Mutating a nanobody against an archaeal toxin

The starting design was a nanobody of 126 residues, and the prediction could not say with confidence how it sat on its target. That target was the cytotoxic translational repressor of a toxin-antitoxin stability system from Methanomicrobiales, possibly just one domain of it.

Target sequence: MPYTVIWTEKALKNLKKLPRETAARIVAAVERTRANPLDHLHPLRGSPYFKLRVGNYRVILDLRKKAMIVYVIKVGKRENVYDRI

Starting nanobody: QVQLVESGGGLVQAGDSLRLSCAASGRGTSFLNVAWFRQAPGKEREFVAAIFLIVDKTYYADSVRGRFTISKDNAKNTVNLRMNSLKSEDTAIYYCAATRLSPLSYYNKEEFYSYWGQGTQVTVSS

This is the structural model for those sequences.
Amino acid sequence: MPYTVIWTEKALKNLKKLPRETAARIVAAVERTRANPLDHLHPLRGSPYFKLRVGNYRVILDLRKKAMIVYVIKVGKRENVYDRI
Amino acid sequence: QVQLVESGGGLVQAGDSLRLSCAASGRGTSFLNVAWFRQAPGKEREFVAAIFLIVDKTYYADSVRGRFTISKDNAKNTVNLRMNSLKSEDTAIYYCAATRLSPLSYYNKEEFYSYWGQGTQVTVSS
């Protein structure tokens, strides 16, 4: 019933650069969206992607409703995360 | 293209220690969780230990808690299983498994692991 969350190689590399507690909060926040992603995720203007806010960080996600998969594409600070989407 | 390779298996006496290592090679070697599973002859594969790599949180089957330690080695980029106080019932093929899924509630379920090594034999004689 809940969505499967798949972390892309890029998103995992993004997490590895963050302080451990910050990375853990981001993973937990993404995990909380699995049951009802549309309740937590906001469309990213001008893009097929969604965003999730975690403090000063943003998570960019690709929601595949038919497959019930959420791909985590990228993680970064608010000021940088939208570059080259 | 990701390959997991286990090493460190062998024949030991009851009470001995062994250290297993799991190395990943190829593209896309970043994972959220790594686990060890084992399969004794004639039995189903069972969970041994797992590590959630972001915060180094570890999990153990009841049968190995207190004797086995899973850890990561950042210098060698491996995940290790140190096995102390080995018993004959620990005799099995030990498999390393890894995933990029978020298996926080399912860390002990083999179906959530997408990448598997070929296994290393551990034999504990009494």

The structures and outcomes described here all came from computation, and no affinity was measured. Residues are numbered sequentially along each chain, not by an antibody scheme. Every mutation was in the nanobody, and each candidate was built on and compared with the baseline, the best design up to that point.

The first candidate, Phe52His in CDR2, was predicted to strengthen binding. The nanobody now had a credible placement, with His52 just brushing the target's Val27. Histidine is smaller and more polar than phenylalanine and may have been easier to accommodate, though so faint a contact does not explain the gain. This candidate became the baseline.

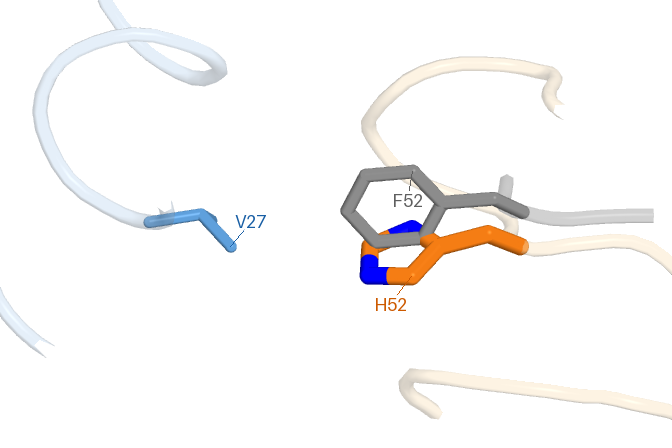
Phe52His beside the target's Val27, with the old side chain in gray, the new one in orange and target residues in blue. The close-ups each come from a single predicted structure, whose polar contacts are dashed; only those that persist from model to model count as bonds in the text.

Phe31Tyr, in CDR1, came out far behind in the prediction. Phe31 had only grazed the target's Leu12, yet with tyrosine the complex could no longer be placed reliably. The sole addition was a hydroxyl group, which may have lacked room or a hydrogen-bonding partner. The mutation was dropped.

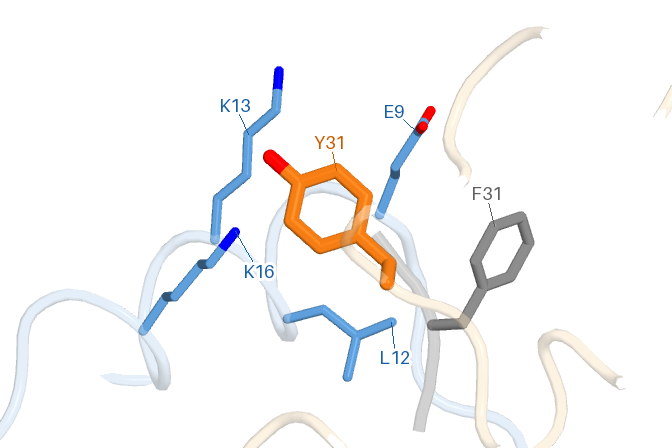
Phe31Tyr with the target's Glu9, Leu12, Lys13 and Lys16.

Arg100Tyr, in CDR3, was strongly disfavored by the calculation. Arg100 had made a backbone-to-backbone hydrogen bond with the target's Trp7, lain against Trp7 and Leu12, and formed a salt bridge with Glu9. With tyrosine, no dependable binding mode emerged. Arginine offers a flexible hydrocarbon stem and a charged tip, a combination that a rigid, neutral ring probably could not replace.

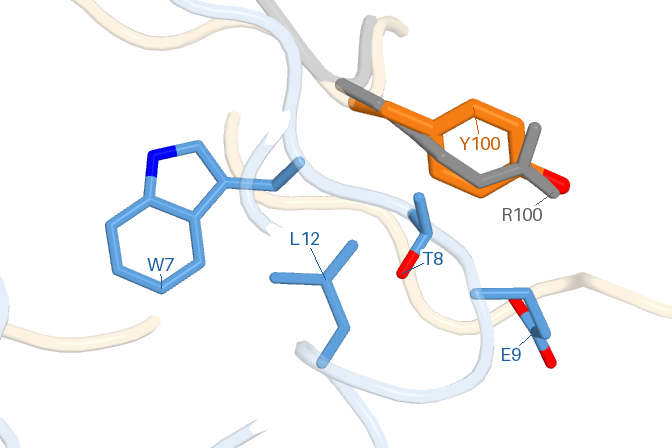
Arg100Tyr, overlaid on the baseline's pose, with the target's Trp7, Thr8, Glu9 and Leu12.

Leu101Ile, also in CDR3, was predicted to strengthen binding greatly. Leucine had skimmed Thr4, Val5 and Ile6 on a target strand, whereas isoleucine settled against Ile6. The two side chains are isomers, but isoleucine branches next to the backbone and favors an extended conformation. It may thus have both improved the hydrophobic fit and helped CDR3 lie along the strand. The baseline now carried Phe52His and Leu101Ile.

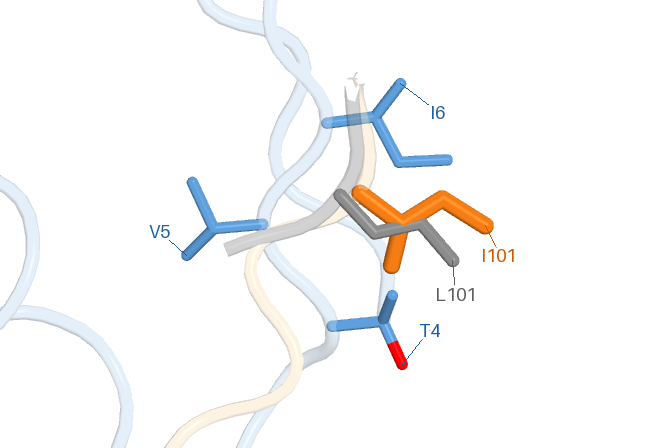
Leu101Ile with the target's Thr4, Val5 and Ile6.

At the same position, Ile101Lys was expected to hurt. The side chain's contact moved from the target's Ile6 to Thr4. Lysine is unbranched and charged, so it plausibly made a poorer partner for the nonpolar Ile6. Isoleucine stayed.

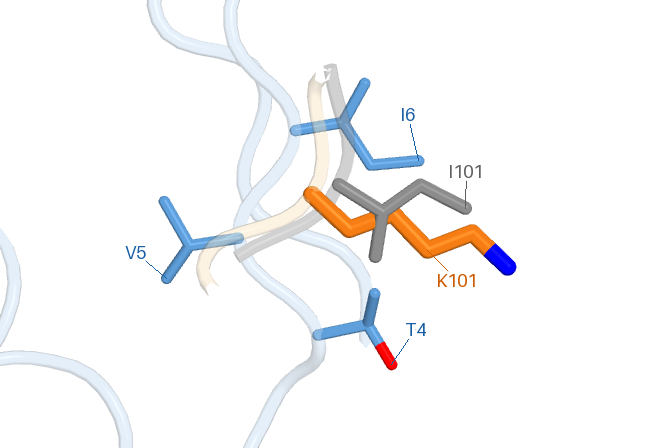
Ile101Lys with the target's Thr4, Val5 and Ile6.

Gly28Tyr and Ser30Arg, made together in CDR1, fell far behind in the prediction. Gly28 had been in slight contact with the target's Glu9. Ser30 had hydrogen-bonded to Glu9 through a backbone contact, made further hydrogen bonds to Glu9 and Lys16, and rested on Leu12. The candidate had no trustworthy placement. Two bulky side chains may have crowded the loop, and arginine may have been repelled by the target's lysines, but neither mutation could be blamed alone.

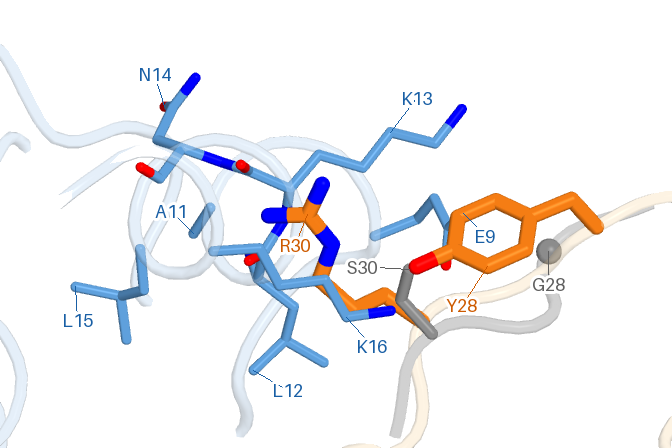
Gly28Tyr and Ser30Arg, overlaid on the baseline's pose, with the target's Glu9, Leu12, Lys13, Lys16 and their neighbors.

The pair Ser30Asn and Leu32Val was predicted to weaken binding sharply, and the docking again became uncertain. Besides altering Ser30 and its hydrogen bonds, this candidate shortened Leu32, which had nestled against the target's Trp7 and Leu12. Valine may not have reached that hydrophobic surface, or asparagine may have fitted badly beside the helix. Neither was kept.

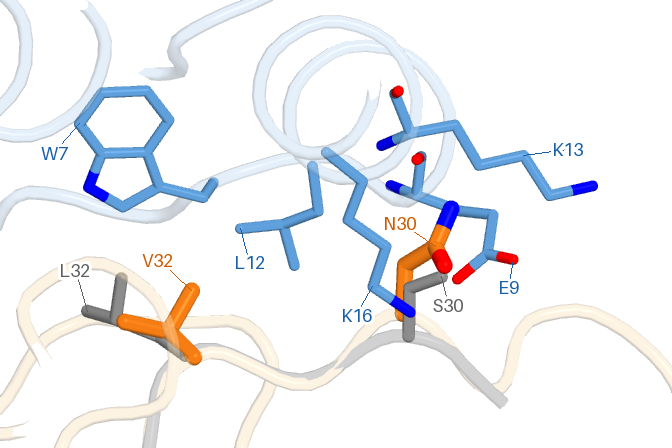
Ser30Asn and Leu32Val, overlaid on the baseline's pose, with the target's Trp7, Glu9, Leu12, Lys13 and Lys16.

The calculation heavily disfavored Arg100Gly combined with Ile101His, finding no convincing arrangement of the two proteins. Glycine removed the side chain that had met the target's Trp7, Glu9 and Leu12, while histidine replaced the aliphatic partner of Ile6 with a polar ring. Glycine can still make backbone hydrogen bonds, but its flexibility may have loosened the loop. Either mutation could have been responsible.

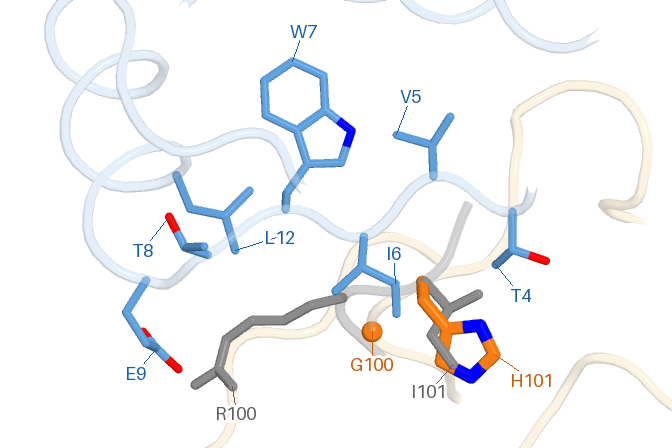
Arg100Gly and Ile101His with the target's Thr4 through Glu9 and Leu12.

Thr29Asn in CDR1 with Ile54Leu in CDR2 was expected to hurt considerably. Position 29 touched the target's Glu9 lightly both before and after. Ile54, however, had spanned the target's Leu12, Leu15, Ala23 and Val27, and leucine retained only the first two. That suggested a patch sensitive to side-chain shape as well as hydrophobicity, although Thr29Asn may have contributed. The baseline stood.

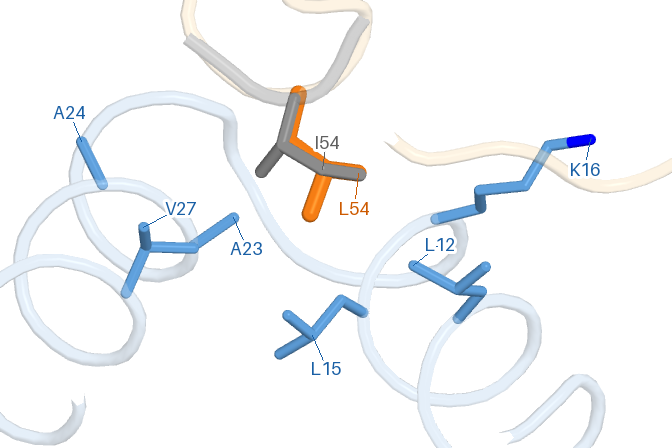
Ile54Leu with the target's Leu12, Leu15, Lys16, Ala23, Ala24 and Val27.

Leu32Met, in CDR1, left predicted binding about the same. Methionine kept the contact with the target's Trp7 but gave up Leu12. Elsewhere, the nanobody's Arg100 came to lie against the target's Glu9, and its Pro103 against Arg34. These gains may have offset the loss, with a flexible hydrophobic residue serving as an adequate substitute. Leucine was retained.

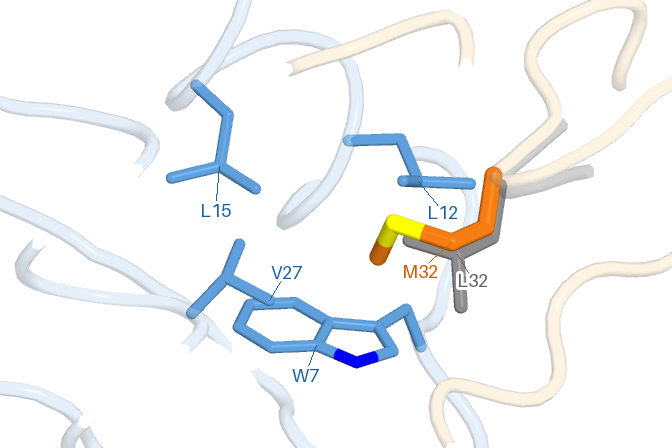
Leu32Met with the target's Trp7, Leu12, Leu15 and Val27.

Gly28Arg made no real difference in the prediction. Arginine lay against the target's Glu9, which glycine had hardly reached, but no salt bridge appeared despite the opposite charges. The position could evidently accept a long side chain, though the extra contact brought no clear benefit, and the mutation was not carried forward.

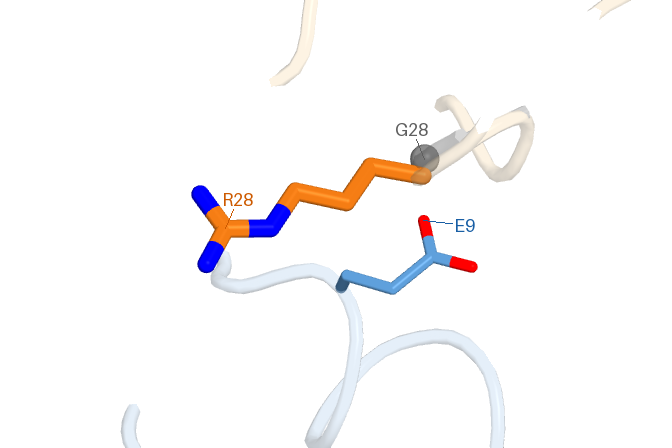
Gly28Arg with the target's Glu9.

Phe31Trp together with Ile101Phe came out well behind in the prediction, and the pose became unreliable. Phe31, marginally in contact with the target's Leu12, grew into a double ring, and Ile101 traded its branched contact with Ile6 for a broad aromatic face. Excess bulk was a reasonable suspect at either position, but the pair could not show which mattered.

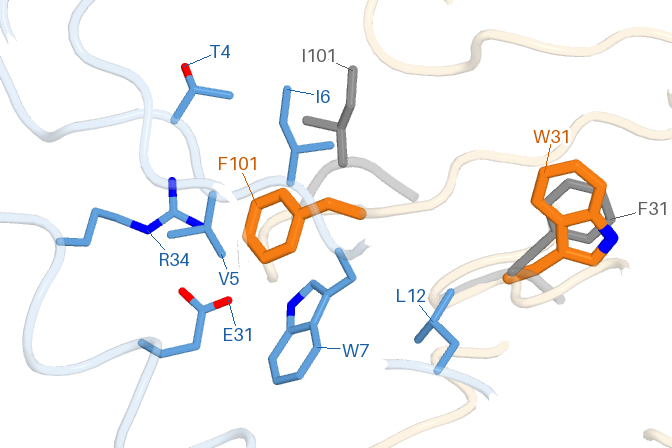
Phe31Trp and Ile101Phe, overlaid on the baseline's pose, with target residues including Ile6, Trp7 and Leu12.

Arg100Ile was predicted to weaken binding by a wide margin, leaving the nanobody without a settled position. Isoleucine is hydrophobic, which might seem to suit the target's Trp7 and Leu12, but it is shorter than arginine and cannot pair with Glu9. Together with the tyrosine result, this suggested that nonpolar surface alone did not replace arginine's reach, flexibility and charge.

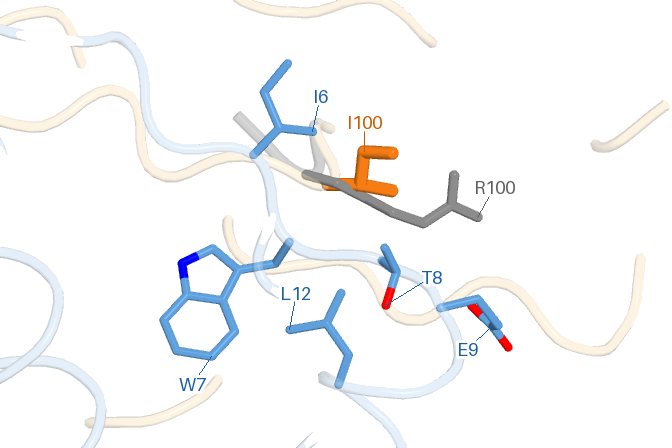
Arg100Ile, overlaid on the baseline's pose, with the target's Ile6, Trp7, Thr8, Glu9 and Leu12.

With Val55Thr, in CDR2, the calculation was essentially unchanged. Threonine is close to valine in shape and rested on the target's Ala24 just as valine had, apparently without penalty for its hydroxyl. The nanobody's Arg100 and Pro103 also picked up contacts with the target's Glu9 and Arg34, respectively, to no net advantage. Valine remained.

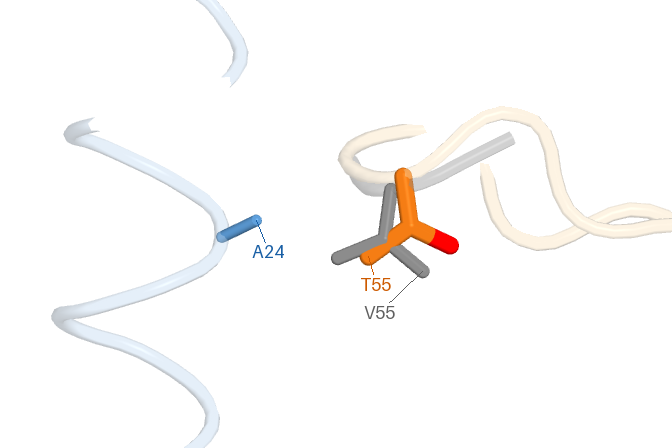
Val55Thr with the target's Ala24.

Gly28Ser plus Leu32Pro was strongly disfavored by the calculation, which could not place the complex with confidence. Proline removed the leucine that had covered the target's Trp7 and Leu12, and it also restricts the backbone and lacks an amide hydrogen. Since position 28, beside the target's Glu9, had tolerated arginine, proline seemed the likelier cause, though it was not tested alone.

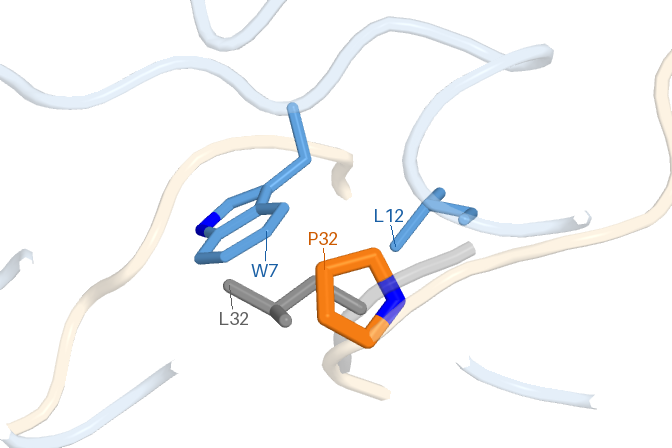
Leu32Pro with the target's Trp7 and Leu12.

Ser30Ile in CDR1 with Phe112Leu in CDR3 came out ahead in the prediction. Ile30 kept the backbone hydrogen bond to the target's Glu9, gave up serine's other hydrogen bonds to Glu9 and Lys16, and lay across Glu9, Leu12 and Lys13. The stems of glutamate and lysine offer nonpolar surface, which could explain why isoleucine suited this helix. Position 112 had no persistent target contact before or after, but an indirect contribution could not be excluded. Meanwhile, the nanobody's Pro103 gained a backbone hydrogen bond to the target's Arg34, and its Arg100 lost the salt bridge with Glu9, so that bridge seemed dispensable here. Both mutations entered the baseline.

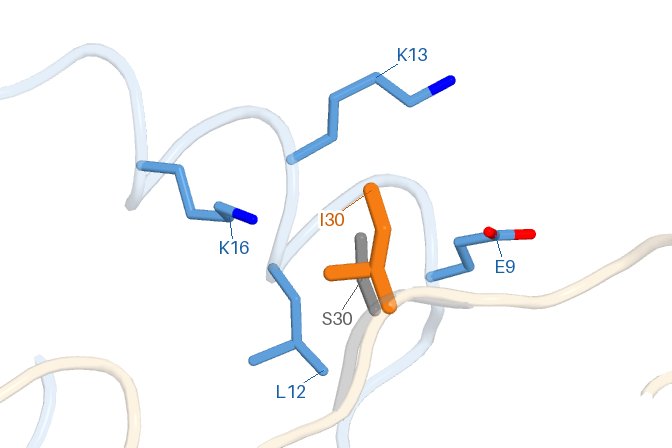
Ser30Ile with the target's Glu9, Leu12, Lys13 and Lys16.

Ser102Glu, in CDR3, was predicted to weaken binding. Ser102 had made a backbone-to-backbone hydrogen bond with the target's Val5, fitted against Val5 and Glu31, and hydrogen-bonded to Trp7 and Glu31. Glutamate preserved the Val5 and Trp7 interactions but replaced those with Glu31 by a close approach of two negative charges, a likely source of repulsion. The nanobody's Pro103 also lost its bond to the target's Arg34, and a new contact from Leu104 to the target's Glu31 apparently did not compensate. Serine was kept.

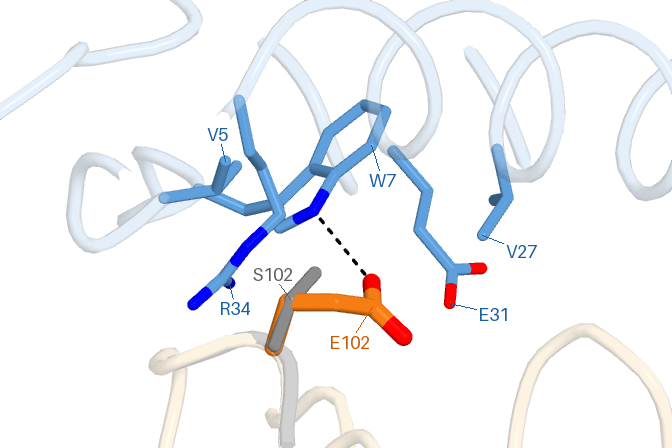
Ser102Glu with the target's Val5, Trp7, Val27, Glu31 and Arg34.

The best design overall therefore carried Ser30Ile, Phe52His, Leu101Ile and Phe112Leu. It came out far ahead of the start in the prediction, with a confidently modelled interface.

Final nanobody: QVQLVESGGGLVQAGDSLRLSCAASGRGTIFLNVAWFRQAPGKEREFVAAIHLIVDKTYYADSVRGRFTISKDNAKNTVNLRMNSLKSEDTAIYYCAATRISPLSYYNKEELYSYWGQGTQVTVSS

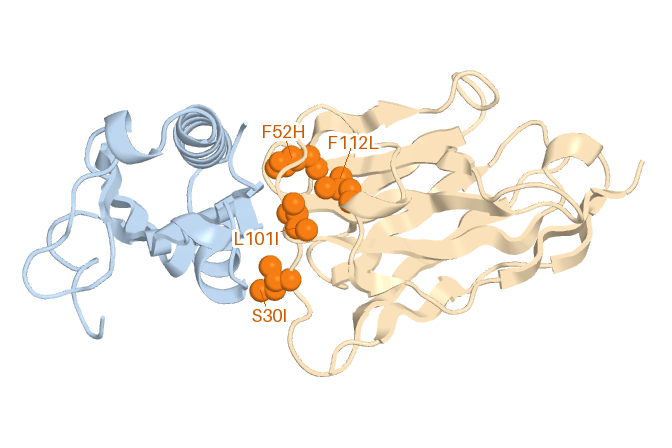
The final complex, with the target in pale blue, the nanobody in pale orange and the side chains that differ from the start as orange spheres.

Against this target, the predictions favored a CDR3 running along the exposed strand, with backbone hydrogen bonds from Arg100 to the target's Trp7 and from Ser102 to its Val5. They preferred arginine at 100, lying over the target's Trp7 and Leu12, and a small, neutral hydrogen-bonding residue at 102 beside its Glu31. Isoleucine did best at 101, although its contact with the target's Ile6 was not evident in the final model. The nanobody's Pro103 and Leu104 extended the interface to the target's Arg34 and Pro2.

On the helices, the predictions favored well-fitted aliphatic side chains around the target's Leu12: isoleucine at 30, leucine at 32 (where methionine did about as well) and isoleucine at 54, which also reached the target's Leu15 and Ala23. The nanobody's Thr29 and Ile30 made backbone hydrogen bonds to the target's Glu9, and its Asp56, never varied, formed a salt bridge with Arg20. Histidine was preferred to phenylalanine at 52, while positions 28 and 55 allowed some latitude. The calculation disfavored replacing Arg100, enlarging Phe31, putting lysine at 101 and placing a negative charge near the target's Glu31. Valine or proline at 32 and leucine at 54 also looked unwise, with the caution that each was tested only alongside another mutation.